The target is an Activator of Hsp90 ATPase 1 family protein from Acidothermus, possibly a single domain of it.

Target sequence: MTETQALETPLTVEPVHVTFVPQRVELTADLRLGAMRRRVFDALLQPATWWPLQRGAVVVEPRVGGRVYVDYADGCGVLLGHVTRLLPPEEFVVAGAFGLPGPAIGVWETRLSTEDRTTRLVARLCVVGEVDESARRGLLRDWDAAYAALAAHFPA

Starting minibinder sequence: GDEEFARSLREIQEAARKAGQTLSPEFVQFLRDVNEMAKSSPEVNELLQQIMRSAPETFQAQQ

This is the structural model for those sequences.
């Protein structure tokens, strides 16, 4: 009953405070791809060829410390992270905030192995920090869409 | 700590140097920023240690 509001309905003038609870978000993918590791690995370094975004394209600078970023058509962009490990055709690792708005850091690991004439791709993203539910859902949505697109690009 | 971080960064820089490369200032600053976050989060510190271990392996494999 105490919720009845008179009207100078008092808006709290304080900033909205989200109580920070450190969160760990883990996402995984395990795909069978209908191409050899070399082709799949090259595609990981050229995400614009398979990863459709509503705006922009992902670019990878393929060297340790190289940037991984979204390049918008208007010259703006979002840094996703830096390459921390690059061992063709097997391993590719990126660390960064992945465009998350709170203080957060994650590690995105990809490993490729050969199974018959196909490639098994195993990927994991672990993010730690201030990740609210909206950011978590967005991250999961983008993760799922990316690997669905990669699977469609290399149908098994 | 800062002393352990400095040692690990020097190891990455030395591995890069041996491979004929230099880390970009942006990447070095990124690592410093993660180290600052790690001071207040053991989980970030675990990720930082993972990053610091994995980066030299690329350079070492090129030798």
């Amino acid at each position: 009953m105490t919720e009845t509001q008179a009207l100078e309905t008092p808006l709290t003038v304080e900033p909205v405070h989200v109580t920070f609870v450190p969160q760990r978000v883990e996402l995984t993918a395990d795909l069978r791809l209908g191409a050899m590791r070399r082709r799949v690995f090259d595609a990981l370094l050229q995400p614009a060829t398979w990863w459709p975004l509503q705006r922009g394209a992902v670019v990878v600078e393929p060297r340790v410390g190289g940037r991984v970023y979204v390049d918008y058509a208007d010259g703006c962009g979002v840094l996703l992270g830096h390459v921390t490990r690059l061992l063709p055709p097997e391993e590719f690792v990126v660390a960064g905030a992945f465009g998350l708005p709170g203080p957060a850091i994650g590690v995105w690991e990809t490993r490729l192995s050969t199974e018959d004439r196909t490639t098994r791709l195993v990927a994991r993203l672990c993010v730690v920090g201030e990740v609210d539910e909206s950011a978590r859902r967005g991250l999961l949505r983008d993760w799922d869409a990316a690997y669905a697109a990669l699977a469609a690009h290399f149908p098994a | 700590g800062d002393e352990e971080f400095a040692r690990s960064l020097r190891e990455i820089q030395e591995a890069a140097r041996k491979a004929g490369q230099t880390l970009s200032p942006e990447f070095v600053q990124f690592l410093r920023d993660v180290n600052e976050m790690a001071k207040s989060s053991p989980e970030v510190n675990e990720l930082l240690q993972q990053i610091m271990r994995s980066a030299p392996e690329t350079f070492q494999a090129q030798q």

Every structure and every effect on binding described here is computed, from a model's assessment of the predicted interface, and none has been measured.

## Trial 1: E26D

Q: Glu26, in the binder's second helix, only grazes the target's His82. What does E26D do by shortening the side chain while keeping its charge?

A: The modelled interaction gets stronger, and this variant becomes the current lead. Asp26 forms a hydrogen bond with His82 and a salt bridge with the target's Arg67. The shorter, less flexible side chain probably holds its carboxylate where both partners can reach it.

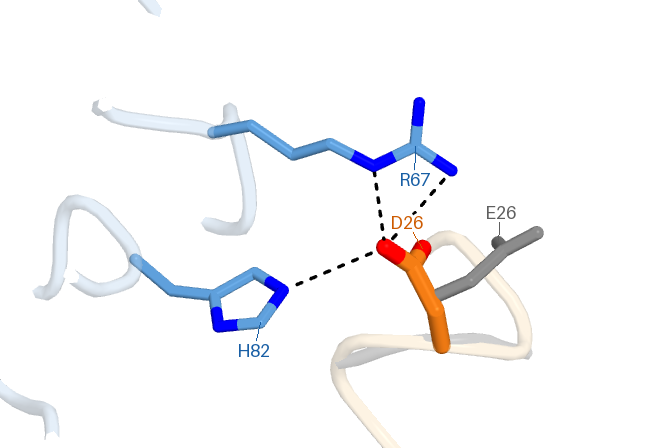
Close-up of E26D with Arg67 and His82, showing the old side chain in gray, the new one in orange and the target's residues in blue. Each close-up shows one of several predicted models, with close polar atoms joined by dashes; only those that persist from model to model count as bonds in the text.

## Trial 2: F59V

Q: The binder's Phe59, in the third helix, rests against Val64 in a target loop. How does F59V, which puts a small branched side chain there, compare with the current lead?

A: It is predicted to bind much more weakly and is dropped. Val59 still touches Val64, and the binder's Thr58 gains contact with the target's Arg85, but the hydrogen bond from binder Asp26 to target His82 disappears. Valine probably covers too little of the hydrophobic loop residue to replace an aromatic ring.

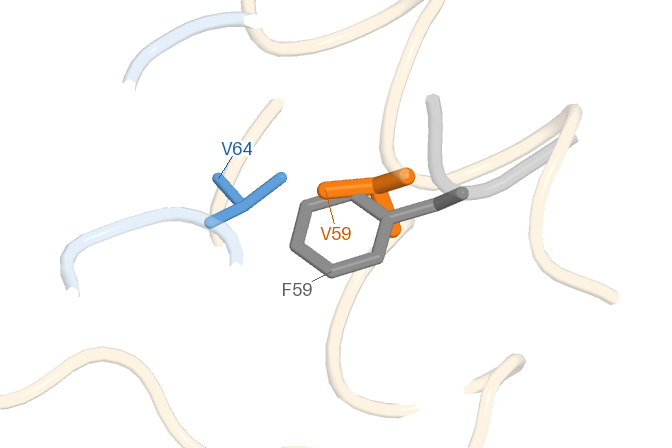
Close-up of F59V with the target's Val64.

## Trial 3: E57R

Q: Glu57, in the binder's third helix, lies against the target's Arg85 and forms a salt bridge with it. What follows when E57R reverses the charge?

A: The calculation strongly disfavors the mutation, so Glu57 stays. Arg57 still lies against Arg85, bringing two positive charges close together. Repulsion where there had been attraction is the likely cause.

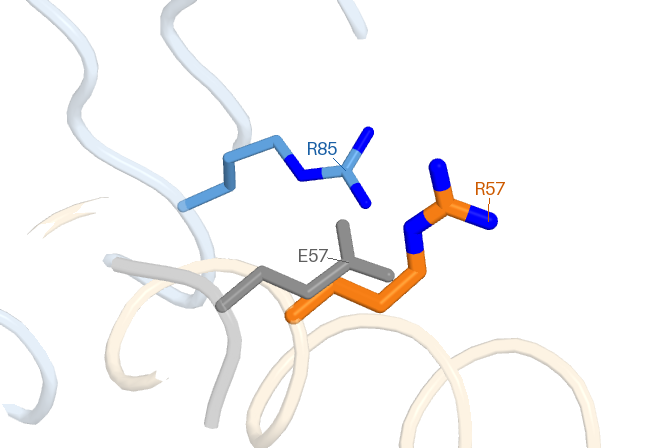
Close-up of E57R with the target's Arg85.

## Trial 4: M37W

Q: Met37, in the binder's second helix, contacts Ala104 and Ile105 on a target strand. What is the effect of the bulkier M37W?

A: Predicted binding is about the same, and the current lead stands. Trp37 keeps both contacts and also reaches the target's Pro103 and Gly129. Elsewhere, binder Gln50 gains contact with target Val107, while binder Asp26 loses its hydrogen bond to target His82. These changes may offset one another, or the extra surface covered may be worth little.

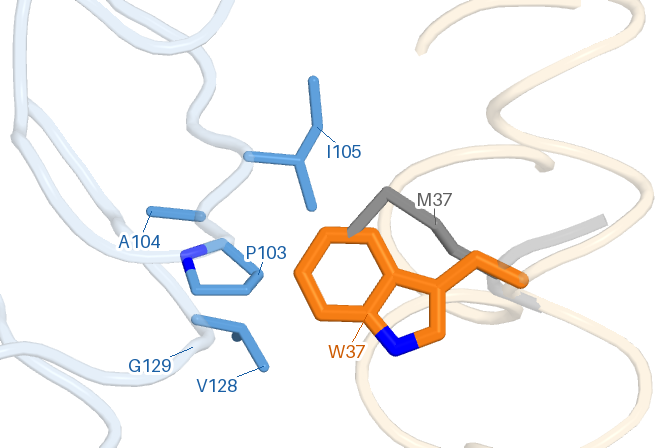
Close-up of M37W with the target's Pro103, Ala104, Ile105, Val128 and Gly129.

## Trial 5: I51V

Q: The binder's Ile51, in the third helix, sits against Thr84, Ala95 and Val107 on the target's strands. I51V shortens it by one carbon. How does the design respond?

A: The modelled interaction gets much weaker, and Ile51 is retained. Val51 touches Thr84 but no longer reaches Ala95 or Val107. Isoleucine seems to fit this largely nonpolar patch closely, so that even a conservative trim leaves a costly gap.

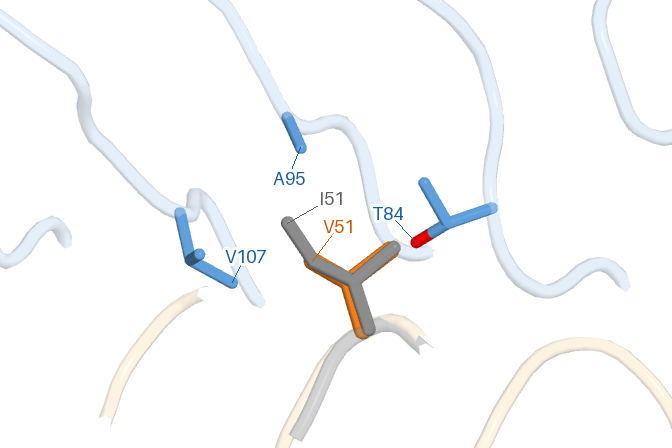
Close-up of I51V with the target's Thr84, Ala95 and Val107.

## Trial 6: V34D

Q: Val34, in the binder's second helix, contacts the target's Ile105. What happens when V34D places a carboxylate there?

A: The variant is predicted to bind far more weakly and is set aside. The model cannot place it on the target with confidence, so its contacts are unknown. A plausible reason is that aspartate would have to shed water to sit against Ile105, which offers neither charge nor a side-chain hydrogen bond in return.

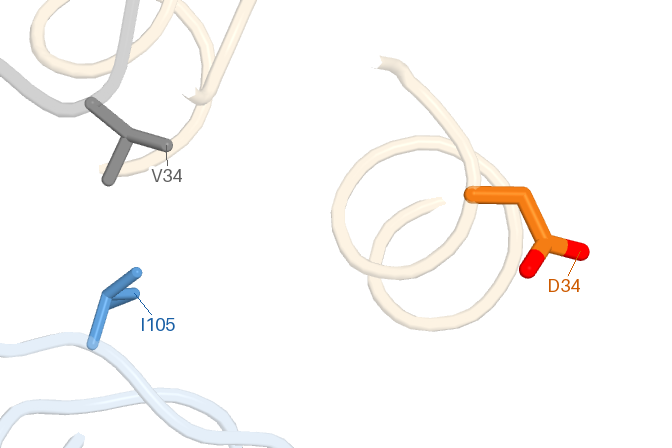
Close-up of V34D with the target's Ile105, the variant being laid onto the earlier design's pose.

## Trial 7: S54D

Q: Ser54, in the binder's third helix, meets the target's Arg85 through a backbone hydrogen bond. How does adding a negative charge with S54D affect the interface?

A: The calculation favors it, and S54D joins E26D in the current lead. Asp54 lies against the target's Thr84 and Arg85 and forms a salt bridge with the arginine. The gain probably comes from giving that positive side chain another acidic partner alongside the binder's Glu57.

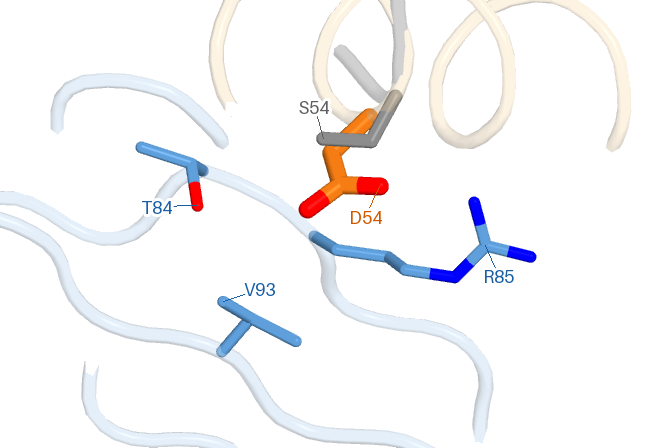
Close-up of S54D with the target's Thr84, Arg85 and Val93.

## Trial 8: E43I

Q: Glu43, in the binder's third helix, touches the target's Val128. What comes of making it hydrophobic with E43I?

A: The modelled interaction gets weaker, so the mutation is not kept. Ile43 touches Val128 just as glutamate did, and the contacts do not explain the loss. One possibility is that this position is partly exposed to water and suits a charged side chain despite its nonpolar neighbor.

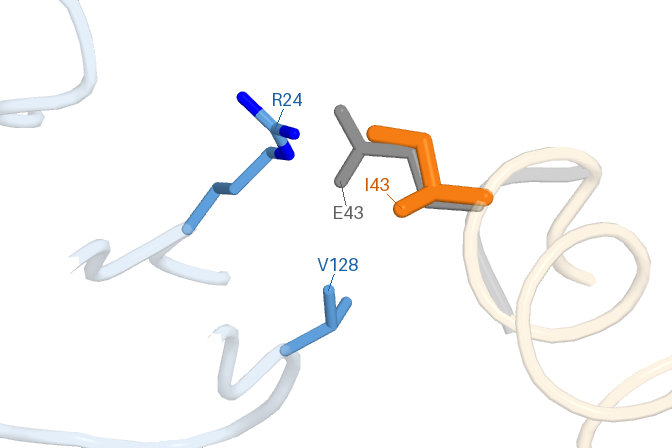
Close-up of E43I with the target's Arg24 and Val128.

## Trial 9: F59P

Q: In the current lead, the binder's Phe59 still lies against the target's Val64. What does F59P do to predicted binding?

A: It becomes much weaker, and phenylalanine stays. Pro59 makes no consistent contact with the target. Other pairs separate too: binder Phe27 from target Val64, binder Asp54 from target Thr84, and binder Glu57 from its snug fit against target Arg85. Proline may distort the helix, but valine also fared badly here, so losing the large ring is the likelier shared cause.

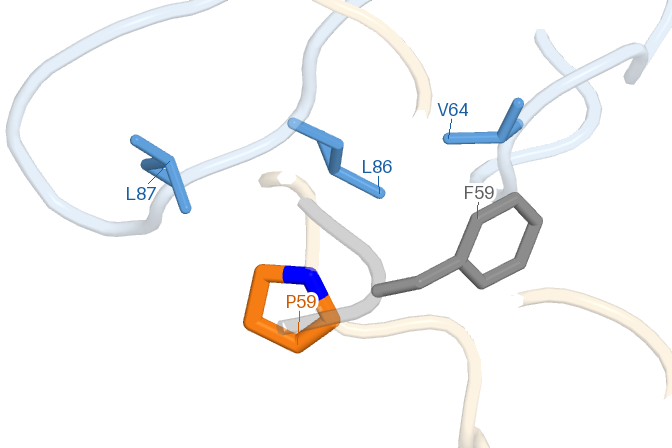
Close-up of F59P with the target's Val64, Leu86 and Leu87.

## Trial 10: V44I

Q: The binder's Val44, in the third helix, contacts the target's Val128. Does the additional carbon of V44I make a difference?

A: The calculation shows no real preference, and the current lead keeps Val44. Ile44 touches the same Val128 and finds no new partner. There appears to be room for the extra carbon but little for it to gain.

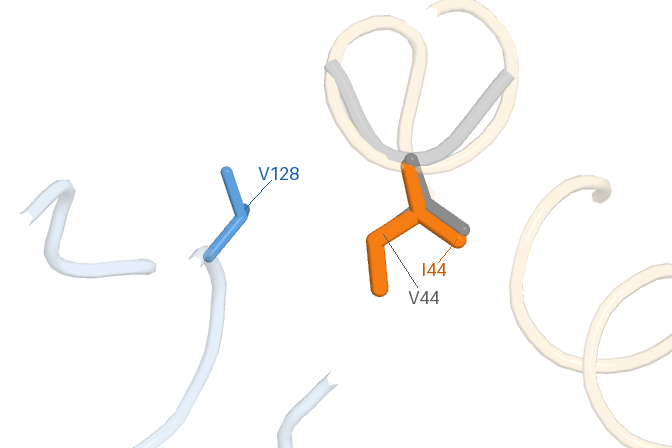
Close-up of V44I with the target's Val128.

## Trial 11: P56L

Q: Pro56, in the binder's third helix, has no consistent contact with the target. How does P56L fare?

A: This variant is predicted to bind more tightly and becomes the current lead, now carrying E26D/S54D/P56L. Leu56 makes no consistent target contact either, and the binder's Glu57 loses its close packing with the target's Arg85 while keeping the salt bridge. The contacts do not account for the gain. Leucine suits a helix better than proline and restores a backbone NH, so it may steady the stretch that presents binder residues 54 to 59.

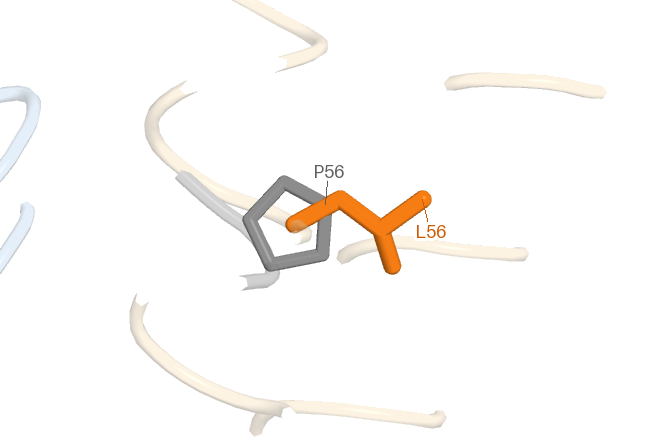
Close-up of P56L, with no target residue near enough to be drawn.

## Trial 12: E57T

Q: The binder's Glu57 forms a salt bridge with the target's Arg85. What is the result of E57T, which makes the side chain small and neutral?

A: The modelled interaction is essentially unchanged, and Glu57 remains. Thr57 rests against Arg85 without a salt bridge. That bridge seems dispensable here, perhaps because the binder's Asp54 now pairs with the same arginine. The large penalty for E57R may therefore have come mainly from the added positive charge, although that trial preceded Asp54.

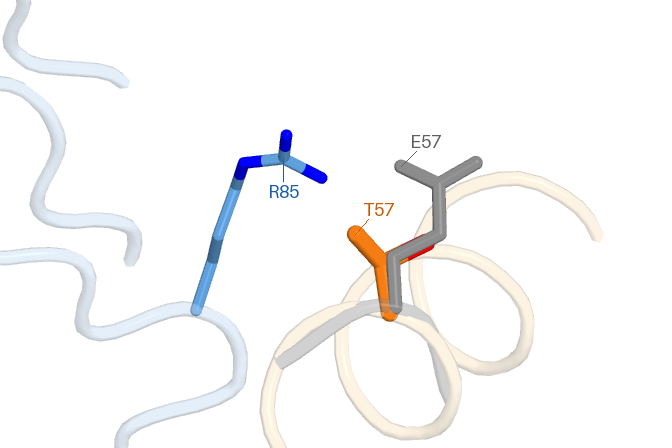
Close-up of E57T with the target's Arg85.

## Trial 13: Q50V

Q: Gln50, in the binder's third helix, hydrogen-bonds to the target's Glu109. What happens when Q50V replaces its amide with a short nonpolar group?

A: Predicted binding holds about level, and the mutation is not adopted. Val50 only brushes the target's Val107 and Glu109, and the binder's Asp54 now sits near the like-charged Glu109. The hydrogen bond apparently contributes little, perhaps because water can satisfy the glutamate about as well.

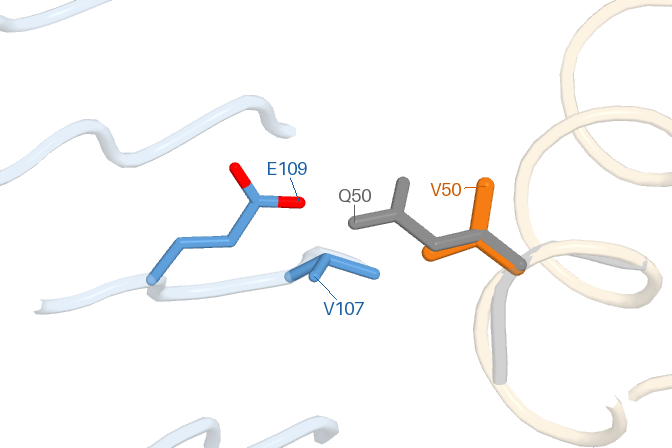
Close-up of Q50V with the target's Val107 and Glu109.

## Trial 14: M37R

Q: The binder's Met37 lies against the target's Ala104 and Ile105. How does the long, positively charged side chain of M37R compare?

A: It is neither favored nor disfavored by the calculation, so Met37 stays. Arg37 contacts the target's Pro103 instead, and binder Val44 loses touch with target Val128. Since methionine, tryptophan and arginine all perform similarly, position 37 probably lies at a tolerant edge of the interface.

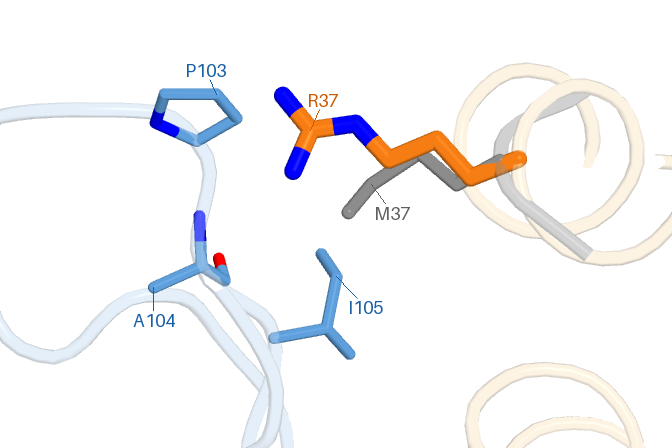
Close-up of M37R with the target's Pro103, Ala104 and Ile105.

## Trial 15: D54T

Q: The binder's Asp54 contacts the target's Thr84 and Arg85, forming a salt bridge with the latter. What does the neutral, branched replacement D54T do?

A: The modelled interaction gets far weaker, and Asp54 is kept. Thr54 touches both residues but cannot form the salt bridge. The binder's Thr58 gains a hydrogen bond to the backbone of Thr84 and a contact with Arg85, while binder Phe27, Leu47 and Ile51 lose contact with target Val64, Val107 and Thr84, respectively. Aspartate has now outperformed both serine and threonine, which suggests that its charge matters and may help seat the hydrophobic residues.

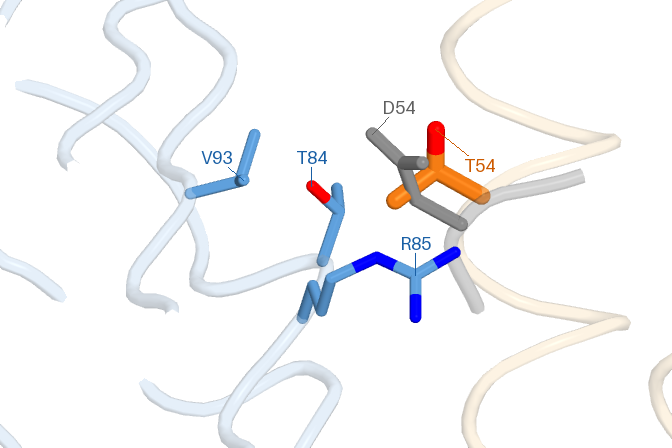
Close-up of D54T with the target's Thr84, Arg85 and Val93.

## Trial 16: Q50K

Q: The binder's Gln50 donates a hydrogen bond to the target's Glu109. What is the effect of placing a positive charge there with Q50K?

A: The variant is predicted to bind about as tightly as the current lead, which stays in place. Lys50 lies against the target's Val107 and Glu109 and forms a salt bridge with Glu109. The cost of ordering and partly desolvating a flexible lysine may cancel the attraction. Together with Q50V, this suggests that position 50 has little influence.

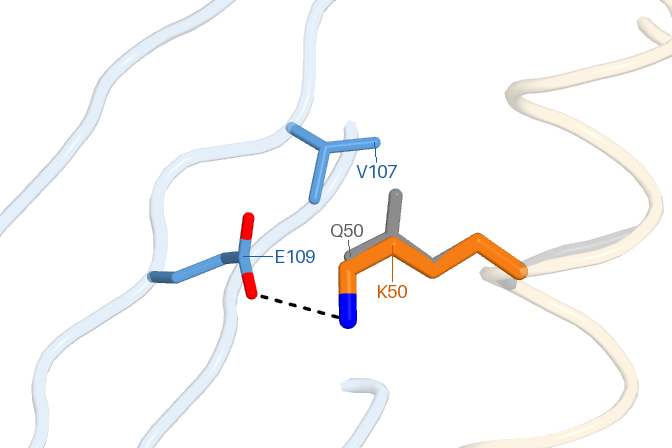
Close-up of Q50K with the target's Val107 and Glu109.

## The resulting design

The best design overall carries E26D/S54D/P56L. It is predicted to bind much more tightly than the starting minibinder, and its interface is modelled with confidence.

Final sequence: GDEEFARSLREIQEAARKAGQTLSPDFVQFLRDVNEMAKSSPEVNELLQQIMRDALETFQAQQ

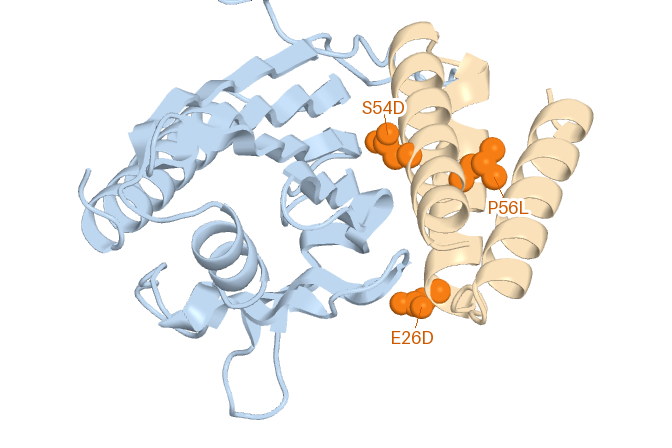
The whole final complex, with the target in pale blue, the binder in pale orange and the side chains that differ from the start as orange spheres.

## What the predictions favor

The predictions favor closely fitting hydrophobic side chains from the binder's second and third helices across the target's strands and its Val64 loop. The clearest preferences are for the full reach of Ile51 toward target Ala95 and Val107, nonpolar Val34 against target Ile105, and the large ring of Phe59 against target Val64. The binder's Phe27, Phe30, Leu47 and Thr58 also make extensive contact, though none was mutated.

Short acidic side chains are favored at binder positions 54 and 26. Asp54 pairs with the target's Arg85, and Asp26 hydrogen-bonds to the target's His82, although its earlier salt bridge with Arg67 is absent from the final model. Leucine is preferred to proline at binder position 56, possibly for the sake of the helix. Binder positions 37, 44 and 50 accept the substitutions tried without a predicted gain, as does position 57 with threonine.

The calculation argues against shrinking the binder's Ile51 or Phe59, putting a negative charge at position 34, neutralizing Asp54, or placing a positive charge at position 57 beside the target's Arg85. It also disfavors, less severely, isoleucine in place of the binder's Glu43.